Side-chain changes in a minibinder against a bacterial nitroreductase

Our target is a nitroreductase family protein from the Acinetobacter calcoaceticus/baumannii complex.

Here is its sequence: MFEFAHLSSRNLNYSDDPAYFNGLENESFEPIENSKIKEIDEKNASNYYYLNSDLDDISGEDILHGIIGRRSFQPFYKKEFNQNDIDSILWFSNQYARKRGTKIFESSDRDSVYDSAFSALHTYIVIYKDLLILDQVLSAGCYYYDLNKHALILIREGNYKKEVAKLAIGQKRAAGGLATIIIAADLEKYSTVYKHERSYRNLLINTAQLCQFYLVQATIKGFNTFITPAILDEEMADFLDLSDNIPLYIAAIG

And here is the minibinder that serves as our starting template: SIYDDLEDYVDDPEEMAAILTIIPLVEKIAKDDDQFNSFVDDVVDYAEDNGSLTRDDVIDILRRH

A model of the two together, with the target as the first chain:
């Protein structure tokens, strides 16, 4: 299991590339129109689910609550997601991670590869109940989050609560909420960005940051959270249909 | 860098990740760069004076700002 005990590396090269972040934000989440819905249906019908991009900005009070309101080891009690909960948690966590999270590691030599570090991280979400997003019914299942399109792609339909608990080495809390977020990393891509032995430590740090942003955003929405790095690595990779990517963290929200 | 300034005072990697997440979120809510930099200076000064730093320490400093 990967450890975050050695946060001594300073060799991350980050570019604060406004074009990339503007591309995510300025790739305006196209309104779902009838013609675009038909195009998606024709290409890949049952797999692609656009999330709501018309989201209210997070207020300073909400951010403060997300920072100080987080609780460990509290029972999950939420019975359903409210409108825009998943959309907001996924969107704002990735915006803050990519735009602000890497400034902490910034040194004078780091600006050129900022975007590449977070582009090696992939978010999956396992949903345990059917839900409605933008008049689309999303069945219970495992989904990949396509950050560039702000959309979920169905990987595997079904209620996988028991499987997720097993994949988290028997930790029932890992599947005890309304959804489970799993972060996987492209280690090869990360190593091409950072030259050698420190790239692995930087990957672990960036993964932990993204996970913590998910916990903060879930807290803003009123959810309790649970986090664990304890994963059956090969079995989780099979569950997520990973080839060379490695699963690193699990976060449950409910 | 903020990481370099804090790394010797935080042993637990999950605690470090939480602190490194809080700081850029505070940058979002600060009135201006002066307020944010004052907050960061207070965090670093506390860590140096106390010899350690936790997320609760950072939150306490935030509440005073």
């Amino acid at each position: 299991m990967f450890e975050f005990a050695h946060l001594s590396s300073r060799n991350l090269n980050y570019s604060d590339d406004p074009a990339y972040f503007n591309g995510l934000e300025n790739e305006s989440f196209e309104p779902i129109e009838n013609s675009k819905i038909k195009e998606i249906d024709e290409k890949n019908a049952s797999n692609y689910y656009y999330l709501n991009s018309d989201l209210d900005d997070i207020s300073g009070e909400d951010i403060l609550h997300g920072i100080i309101g987080r609780r460990s080891f509290q029972p999950f009690y939420k019975k359903e997601f409210n409108q825009n909960d998943i959309d907001s948690i996924l969107w704002f966590s990735n915006q803050y991670a990519r735009k602000r999270g890497t400034k902490i590691f910034e040194s004078s030599d780091r600006d050129s590869v900022y975007d590449s570090a977070f582009s090696a991280l992939h978010t999956y979400i396992v949903i345990y109940k059917d839900l409605l997003i933008l008049d689309q019914v999303l069945s219970a299942g495992c989904y990949y989050y396509d950050l560039n399109k702000h959309a979920l792609i169905l990987i595997r339909e079904g209620n996988y609560k028991k499987e997720v608990a097993k994949l988290a080495i028997g930790q029932k809390r890992a599947a005890g909420g309304l959804a489970t977020i799993i972060i996987a990393a492209d280690l090869e891509k990360y190593s091409t960005v950072y030259k050698h032995e420190r790239s692995y430590r930087n990957l672990l740090i960036n993964t932990a940051q993204l996970c913590q942003f998910y916990l903060v955003q879930a807290t803003i929405k009123g959810f309790n959270t649970f986090i664990t790095p304890a994963i059956l690595d090969e079995e989780m990779a099979d569950f997520l249909d990973l080839s060379d990517n490695i699963p690193l963290y699990i976060a449950a929200i409910g | 860098s903020i990481y370099d300034d804090l790394e010797d005072y935080v042993d637990d990697p999950e605690e470090m990740a939480a602190i490194l997440t809080i700081i850029p979120l505070v940058e979002k809510i600060a009135k201006d760069d002066d307020q944010f930099n004052s907050f960061v200076d207070d965090v670093v000064d506390y860590a140096e004076d106390n010899g350690s730093l936790t997320r609760d320490d950072v939150i306490d400093i935030l509440r005073r700002h």

Every structure and outcome that follows is a computational prediction, and none comes from an assay.

1. We begin with mutant Y3→M, in the binder's first helix; predicted binding is preserved. The tyrosine rests against target I104 and F105, with a backbone hydrogen bond to I104. Methionine gives up all of that and only grazes target N202 and I205, while binder L20 also loses target I104. The contacts do not explain why this costs so little. We keep the template.

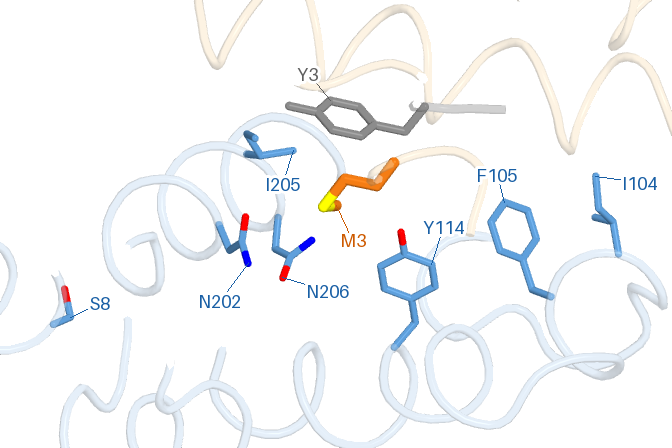
Y3→M near target I104, F105, N202 and I205, with the old side chain in gray, the new one in orange and target residues in blue. Here and below, any dashes link polar atoms that lie close in one sampled model; a bond that most other predictions lack is treated as absent in the text.

2. The modeling suggests that P13→D with K28→F, both in helix 2, loosens binding relative to the template. Binder P13 has no consistent partner, whereas K28 forms a salt bridge with target D57 and leans on I63. Phenylalanine cannot make that bridge, but the candidate has no reliable pose, and either substitution could be responsible. Neither is kept.

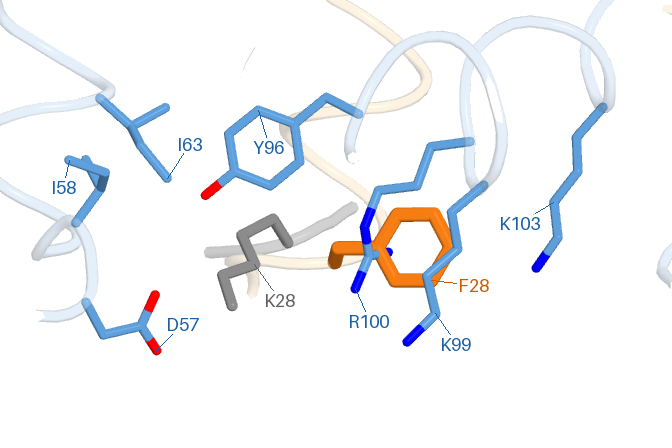
K28→F, with the candidate laid onto the template's pose, near target D57, I63 and Y96.

3. The binder is changed by P24→Y, in helix 2, and what follows is a predicted enhancement of binding. Proline touches target R100 and I104. Tyrosine lies against target Y96, K99, R100 and F213 and hydrogen-bonds to the backbone of Y96. Binder A17 also gains target I205. The broad ring and its polar tip plausibly outweigh the losses nearby, which include the salt bridge from binder E27 to target R100. This candidate becomes the template.

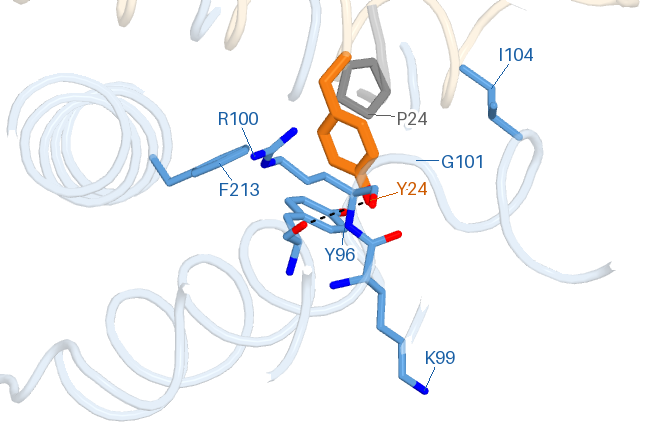
P24→Y among target Y96, K99, R100, I104 and F213.

4. Introduced into helix 2, M16→L leaves the predicted affinity about where it was. Methionine only brushes target I205, and leucine likewise skims I205 and R201. A salt bridge appears between binder E7 and target R201 without evident benefit. Exchanging similar hydrophobic side chains at such a light contact seems to matter little, and the template stays.

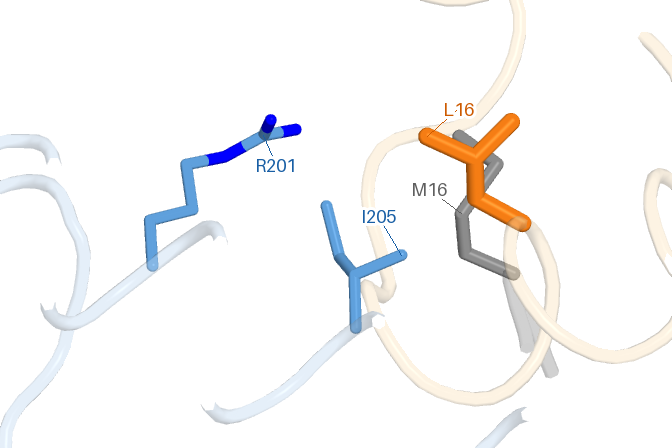
M16→L beside target R201 and I205.

5. Next comes mutant N37→D, in helix 3; computed binding is preserved. Neither side chain holds a steady contact with the target, so the added negative charge presumably has little to attract or repel. We do not carry it forward.

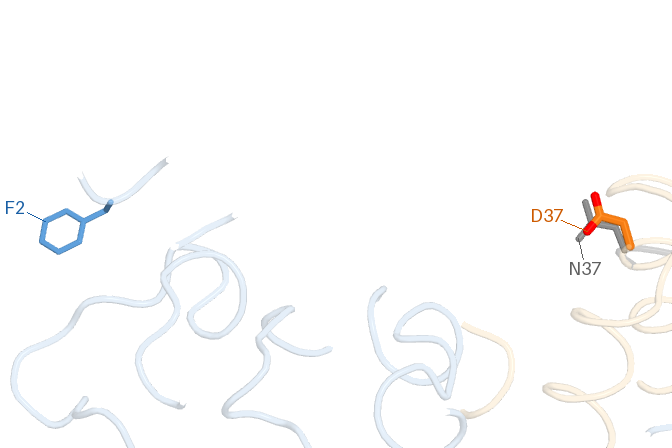
N37→D, shown with target F2.

6. The modeling suggests that T21→S, L25→E and N37→D together loosen binding greatly. In the template's second helix, T21 sits against target Q212 and F213, and L25 nestles among target I63, I67, Y96, F213 and V216. The candidate cannot be placed with confidence. Burying a carboxylate in that hydrophobic patch would be costly, although serine's missing methyl group may also matter. The position 37 substitution is neutral alone, making it the least likely cause. The template stands.

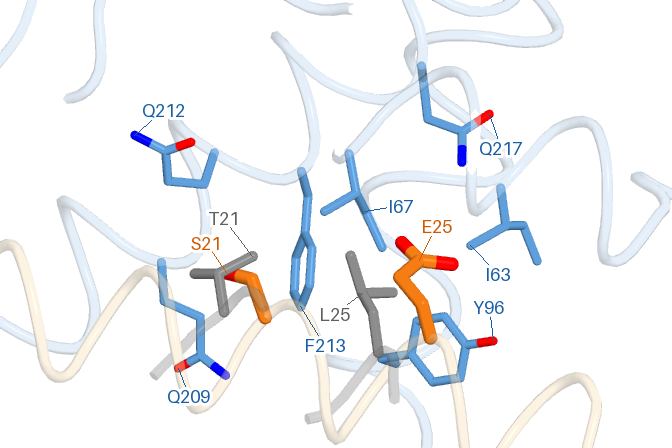
L25→E and T21→S near target I63, I67, Y96, Q212 and F213.

7. Now helix 2 is changed by L20→A, Y24→D and L25→E, and what follows is a severe impairment of predicted binding. Binder L20 only grazes target I205 and Q209, but Y24 and L25 both press against target Y96 and F213. No dependable pose emerges. Two adjacent acids are probably a poor match for that aromatic surface, though we cannot separate the three substitutions. We discard them.

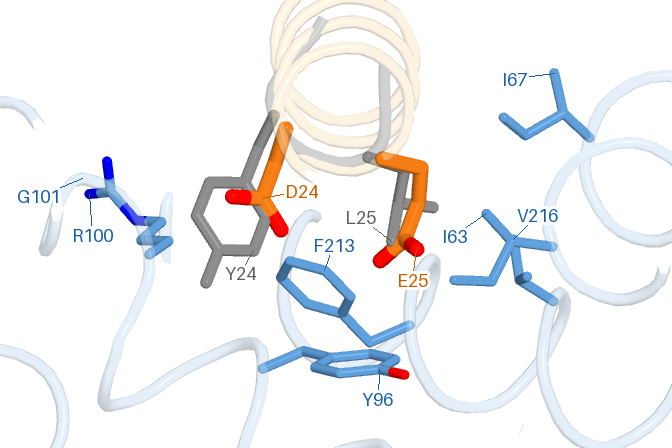
L25→E and Y24→D, with the candidate laid onto the template's pose, near target I63, I67, Y96, R100 and F213.

8. Introduced together, M16→L, T21→L and L25→E give a predicted affinity that is badly compromised. Again the pose is uncertain, so we cannot tell whether leucine fits where binder T21 meets target Q212 and F213. The position 16 substitution is harmless alone. All three candidates carrying E25 fall sharply, which points to a need for a hydrophobic residue there, although none tests it in isolation. The template is unchanged.

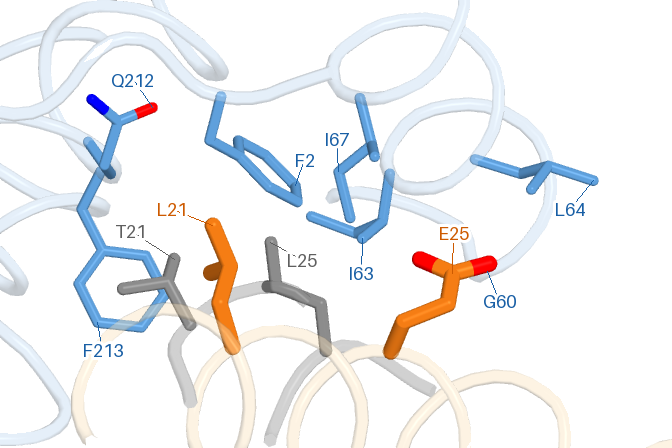
L25→E and T21→L near target I63, L64, I67, Q212 and F213.

9. Take mutant E48→M, in helix 3; modeled binding is essentially preserved. Position 48 has no lasting contact before or after. Elsewhere, target R110 gains packing from binder Y3 and salt bridges from binder D4 and E7, so extra contacts in a model need not mean a better design. We stay with the template.

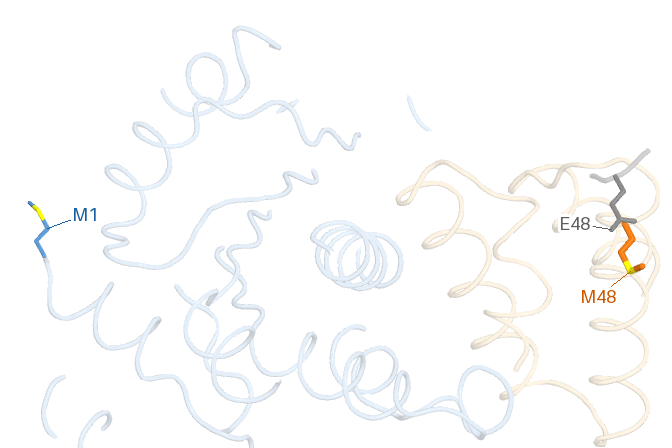
E48→M, shown with target M1.

10. The modeled complex suggests that D5→E, in helix 1, does not appreciably change binding. The side chain keeps its charge, grows by one methylene and still finds no steady partner. Binder Y24 picks up target I104, to no clear effect. This substitution is left behind.

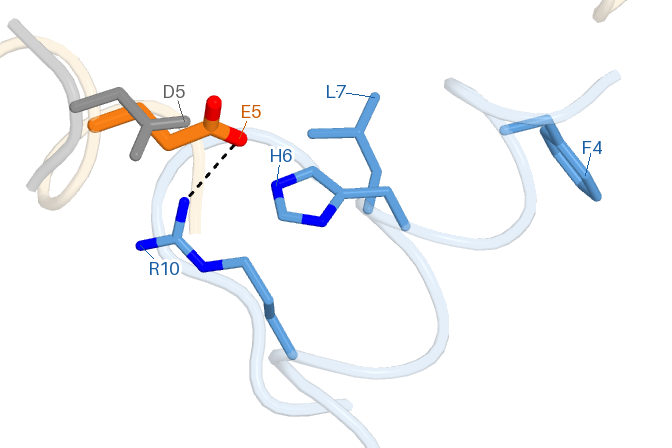
D5→E, shown with target F4, H6, L7 and R10.

11. The binder is changed by E7→D and E14→I, and what follows is a large predicted enhancement. In helix 1, E7 pairs with target R198, while the shorter D7 pairs with both R198 and R201. In helix 2, E14 hardly reaches target A208, I227 and Y249, whereas I14 settles onto the target's strand residues I227 and Y249 and loop residue P229. Isoleucine plausibly suits this largely nonpolar patch better than an acid does. Binder S1, I2 and Y3 also gain hydrogen bonds. We cannot divide the credit, and both substitutions enter the template.

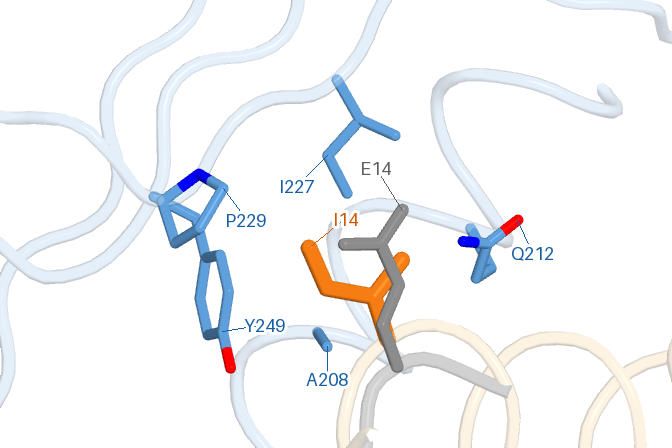
E14→I near target A208, I227, P229 and Y249.

12. Introduced into the binder, S1→F and M16→V give a computed affinity that is greatly compromised. The N-terminal serine lies against target F105 and E106 and hydrogen-bonds to the F105 backbone; phenylalanine finds no stable contact. Hydrogen bonds from binder I2 and Y3 to target K103, I104 and N202 vanish too. Valine at 16 still meets target I205, so the released N-terminus is the likelier explanation, though neither substitution is tested alone. We keep the template.

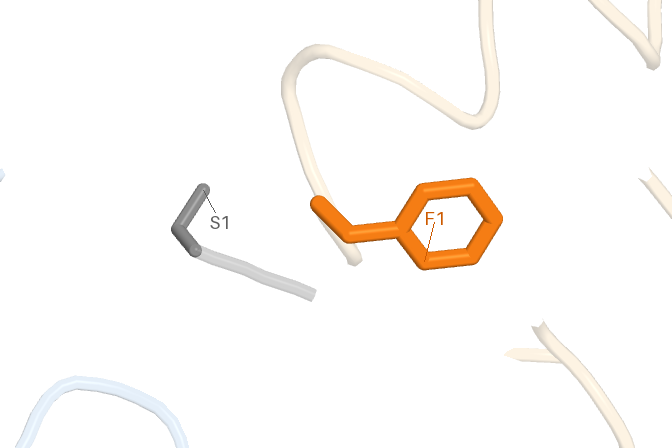
S1→F, with the old binder laid onto the new pose and no target residue close enough to be drawn.

13. Consider mutant Y3→K, A17→G, K28→L; predicted binding is enhanced. Binder K3 keeps the hydrogen bond to target N202 but loses I104 and F105. Glycine at 17 only skims target I205, A208 and Q209, where alanine sat snugly. Binder K28, by now just grazing target K99, gives way to a leucine that lies on target Y96. The pose shifts, and binder T21 gains a hydrogen bond to the backbone of target Q209, while binder S1 and I2 lose their hydrogen bonds. A better seating of helix 2 may outweigh the looser N-terminus. All three substitutions join the template, with no way to single one out.

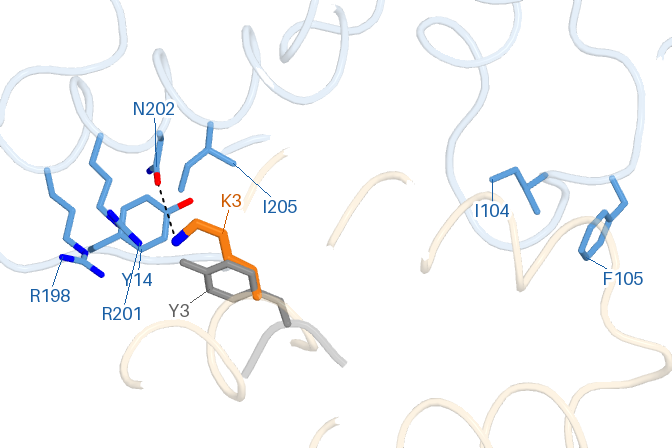
Y3→K near target I104, F105, R201, N202 and I205.

14. The modeled complex suggests that I22→T, in helix 2, tightens binding. Isoleucine rests on target I67, while the smaller threonine makes only glancing contact with I67 and Q212. The gains appear in helix 4: binder R55 hydrogen-bonds to the backbones of target I67 and R70, and binder I59 meets target I67, although binder L62 loses target L64. Perhaps less bulk at 22 lets that helix approach. This becomes the template.

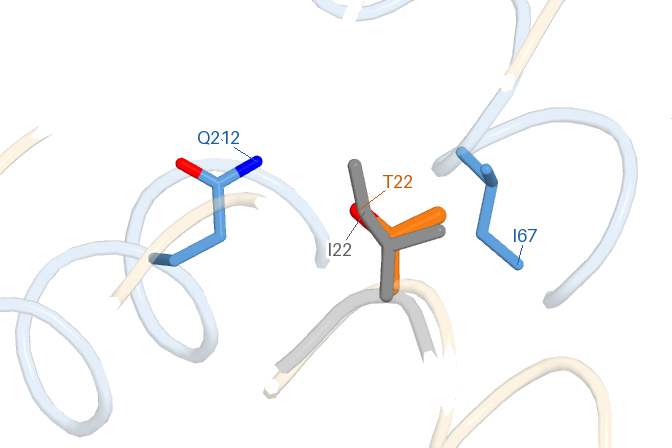
I22→T beside target I67 and Q212.

15. Helix 2 is changed by P13→G, A18→R and E27→N, and what follows is a large predicted impairment. The close fit of binder P13 on target L204 and I205 fades to light contact, as does that of binder A18 on target Q212. Asparagine at 27 loses the salt bridge to target K103. The pose shifts, and new contacts from helix 4 apparently fail to compensate. Flexibility at 13, bulk at 18 and lost charge at 27 could each contribute. None is retained.

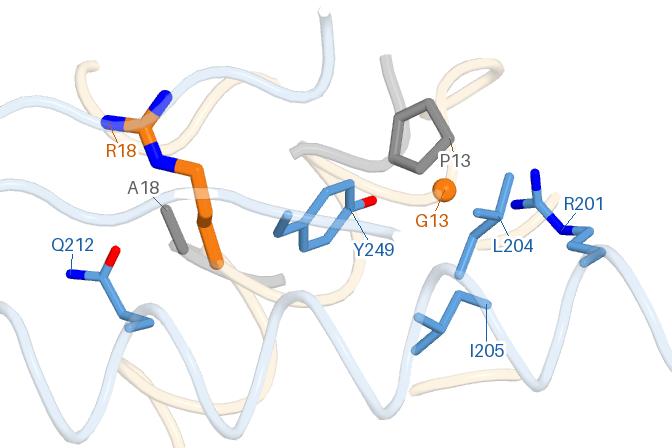
P13→G and A18→R near target R201, L204, I205 and Q212.

16. Introduced alone, P13→Y gives a predicted affinity that is compromised. Tyrosine still lies against target L204 and I205 and even adds R201. However, the pose shifts, and the backbones of binder V10 and D11, in the preceding loop, lose their hydrogen bonds to target R201. Compact, rigid proline may hold that loop in position better than a large ring can. The template keeps P13.

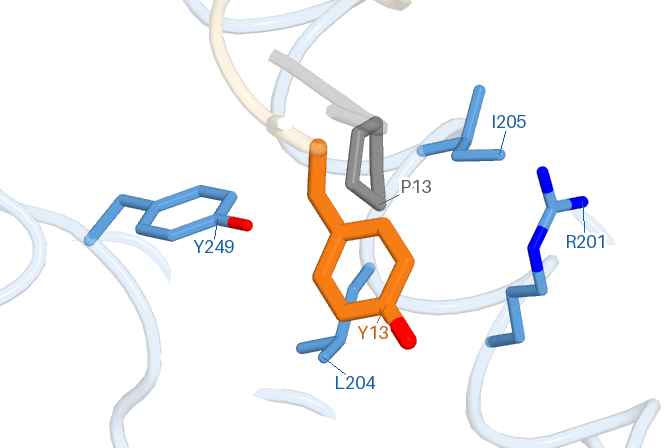
P13→Y beside target R201, L204, I205 and Y249.

17. The modeled complex suggests that T22→I with Y24→P, which restores two starting residues, loosens binding. Isoleucine rests on target I67 again, and binder R55 loses its hydrogen bond to that residue's backbone. Proline meets only target G101, where tyrosine covered Y96, R100 and F213, and the pose shifts. This agrees with candidates 3 and 14, without telling us each reversal's share. The template stays.

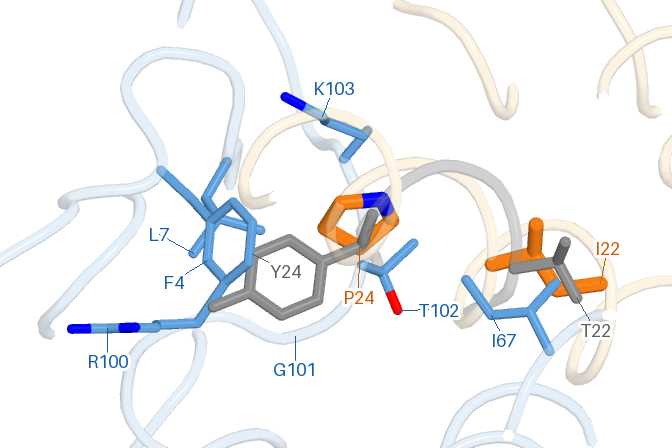
Y24→P and T22→I near target I67, R100, G101 and K103.

18. The binder is changed by D4→E, in helix 1, with no net effect on predicted binding. Aspartate just brushes target D16, and glutamate has no regular partner, so this position appears peripheral. We do not adopt the substitution.

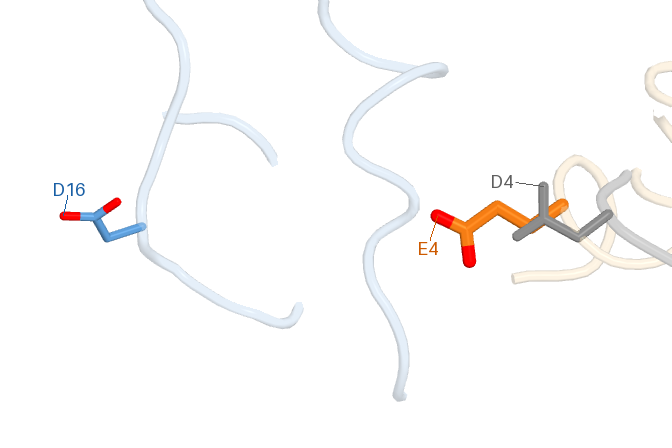
D4→E, shown with target D16.

Our best design overall is candidate 14, which carries Y3→K, E7→D, E14→I, A17→G, I22→T, P24→Y and K28→L. Its interface is modeled with confidence, and it is predicted to bind far better than the starting design.

Here is its sequence: SIKDDLDDYVDDPIEMGAILTTIYLVELIAKDDDQFNSFVDDVVDYAEDNGSLTRDDVIDILRRH

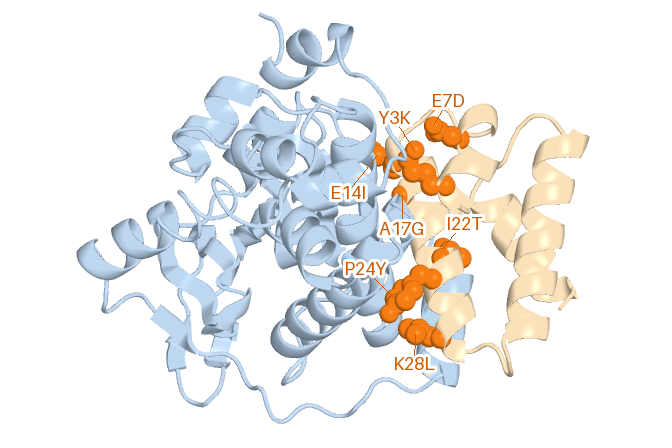
The whole final complex, with the target in pale blue, the binder in pale orange and the side chains that differ from the start as orange spheres.

So what does this target want? The predictions favor an interface carried by a largely hydrophobic face of binder helix 2. That means an aromatic Y24 against target Y96, R100 and F213, and an aliphatic L25 among target I63, I67, F213 and V216, with binder L28 and I29 extending the patch. At the helix's other end, they favor a compact P13 on target L204 and I205 and a nonpolar I14 on target I227, P229 and Y249. In between, the best design has small residues at 17, 18, 21 and 22, and T22 appears to leave room for binder R55 and I59 to reach target I67.

Around that core, the favored design pairs binder D7 with target R201 and binder E27 with target K103, and adds hydrogen bonds from binder K3 to target N202 and from the backbone of binder V10 and D11 to target R201. The evidence is most direct for binder P13, T22 and Y24, each tested by a single substitution; the other preferences rest on combined substitutions and modeled contacts.

The predictions argue against acids at binder positions 24 and 25 and against tyrosine at 13. More tentatively, they disfavor glycine at 13, arginine at 18, loss of the acid at 27 and phenylalanine at the N-terminus. The substitutions tried at the outlying positions 4, 5, 37 and 48 bring no predicted gain.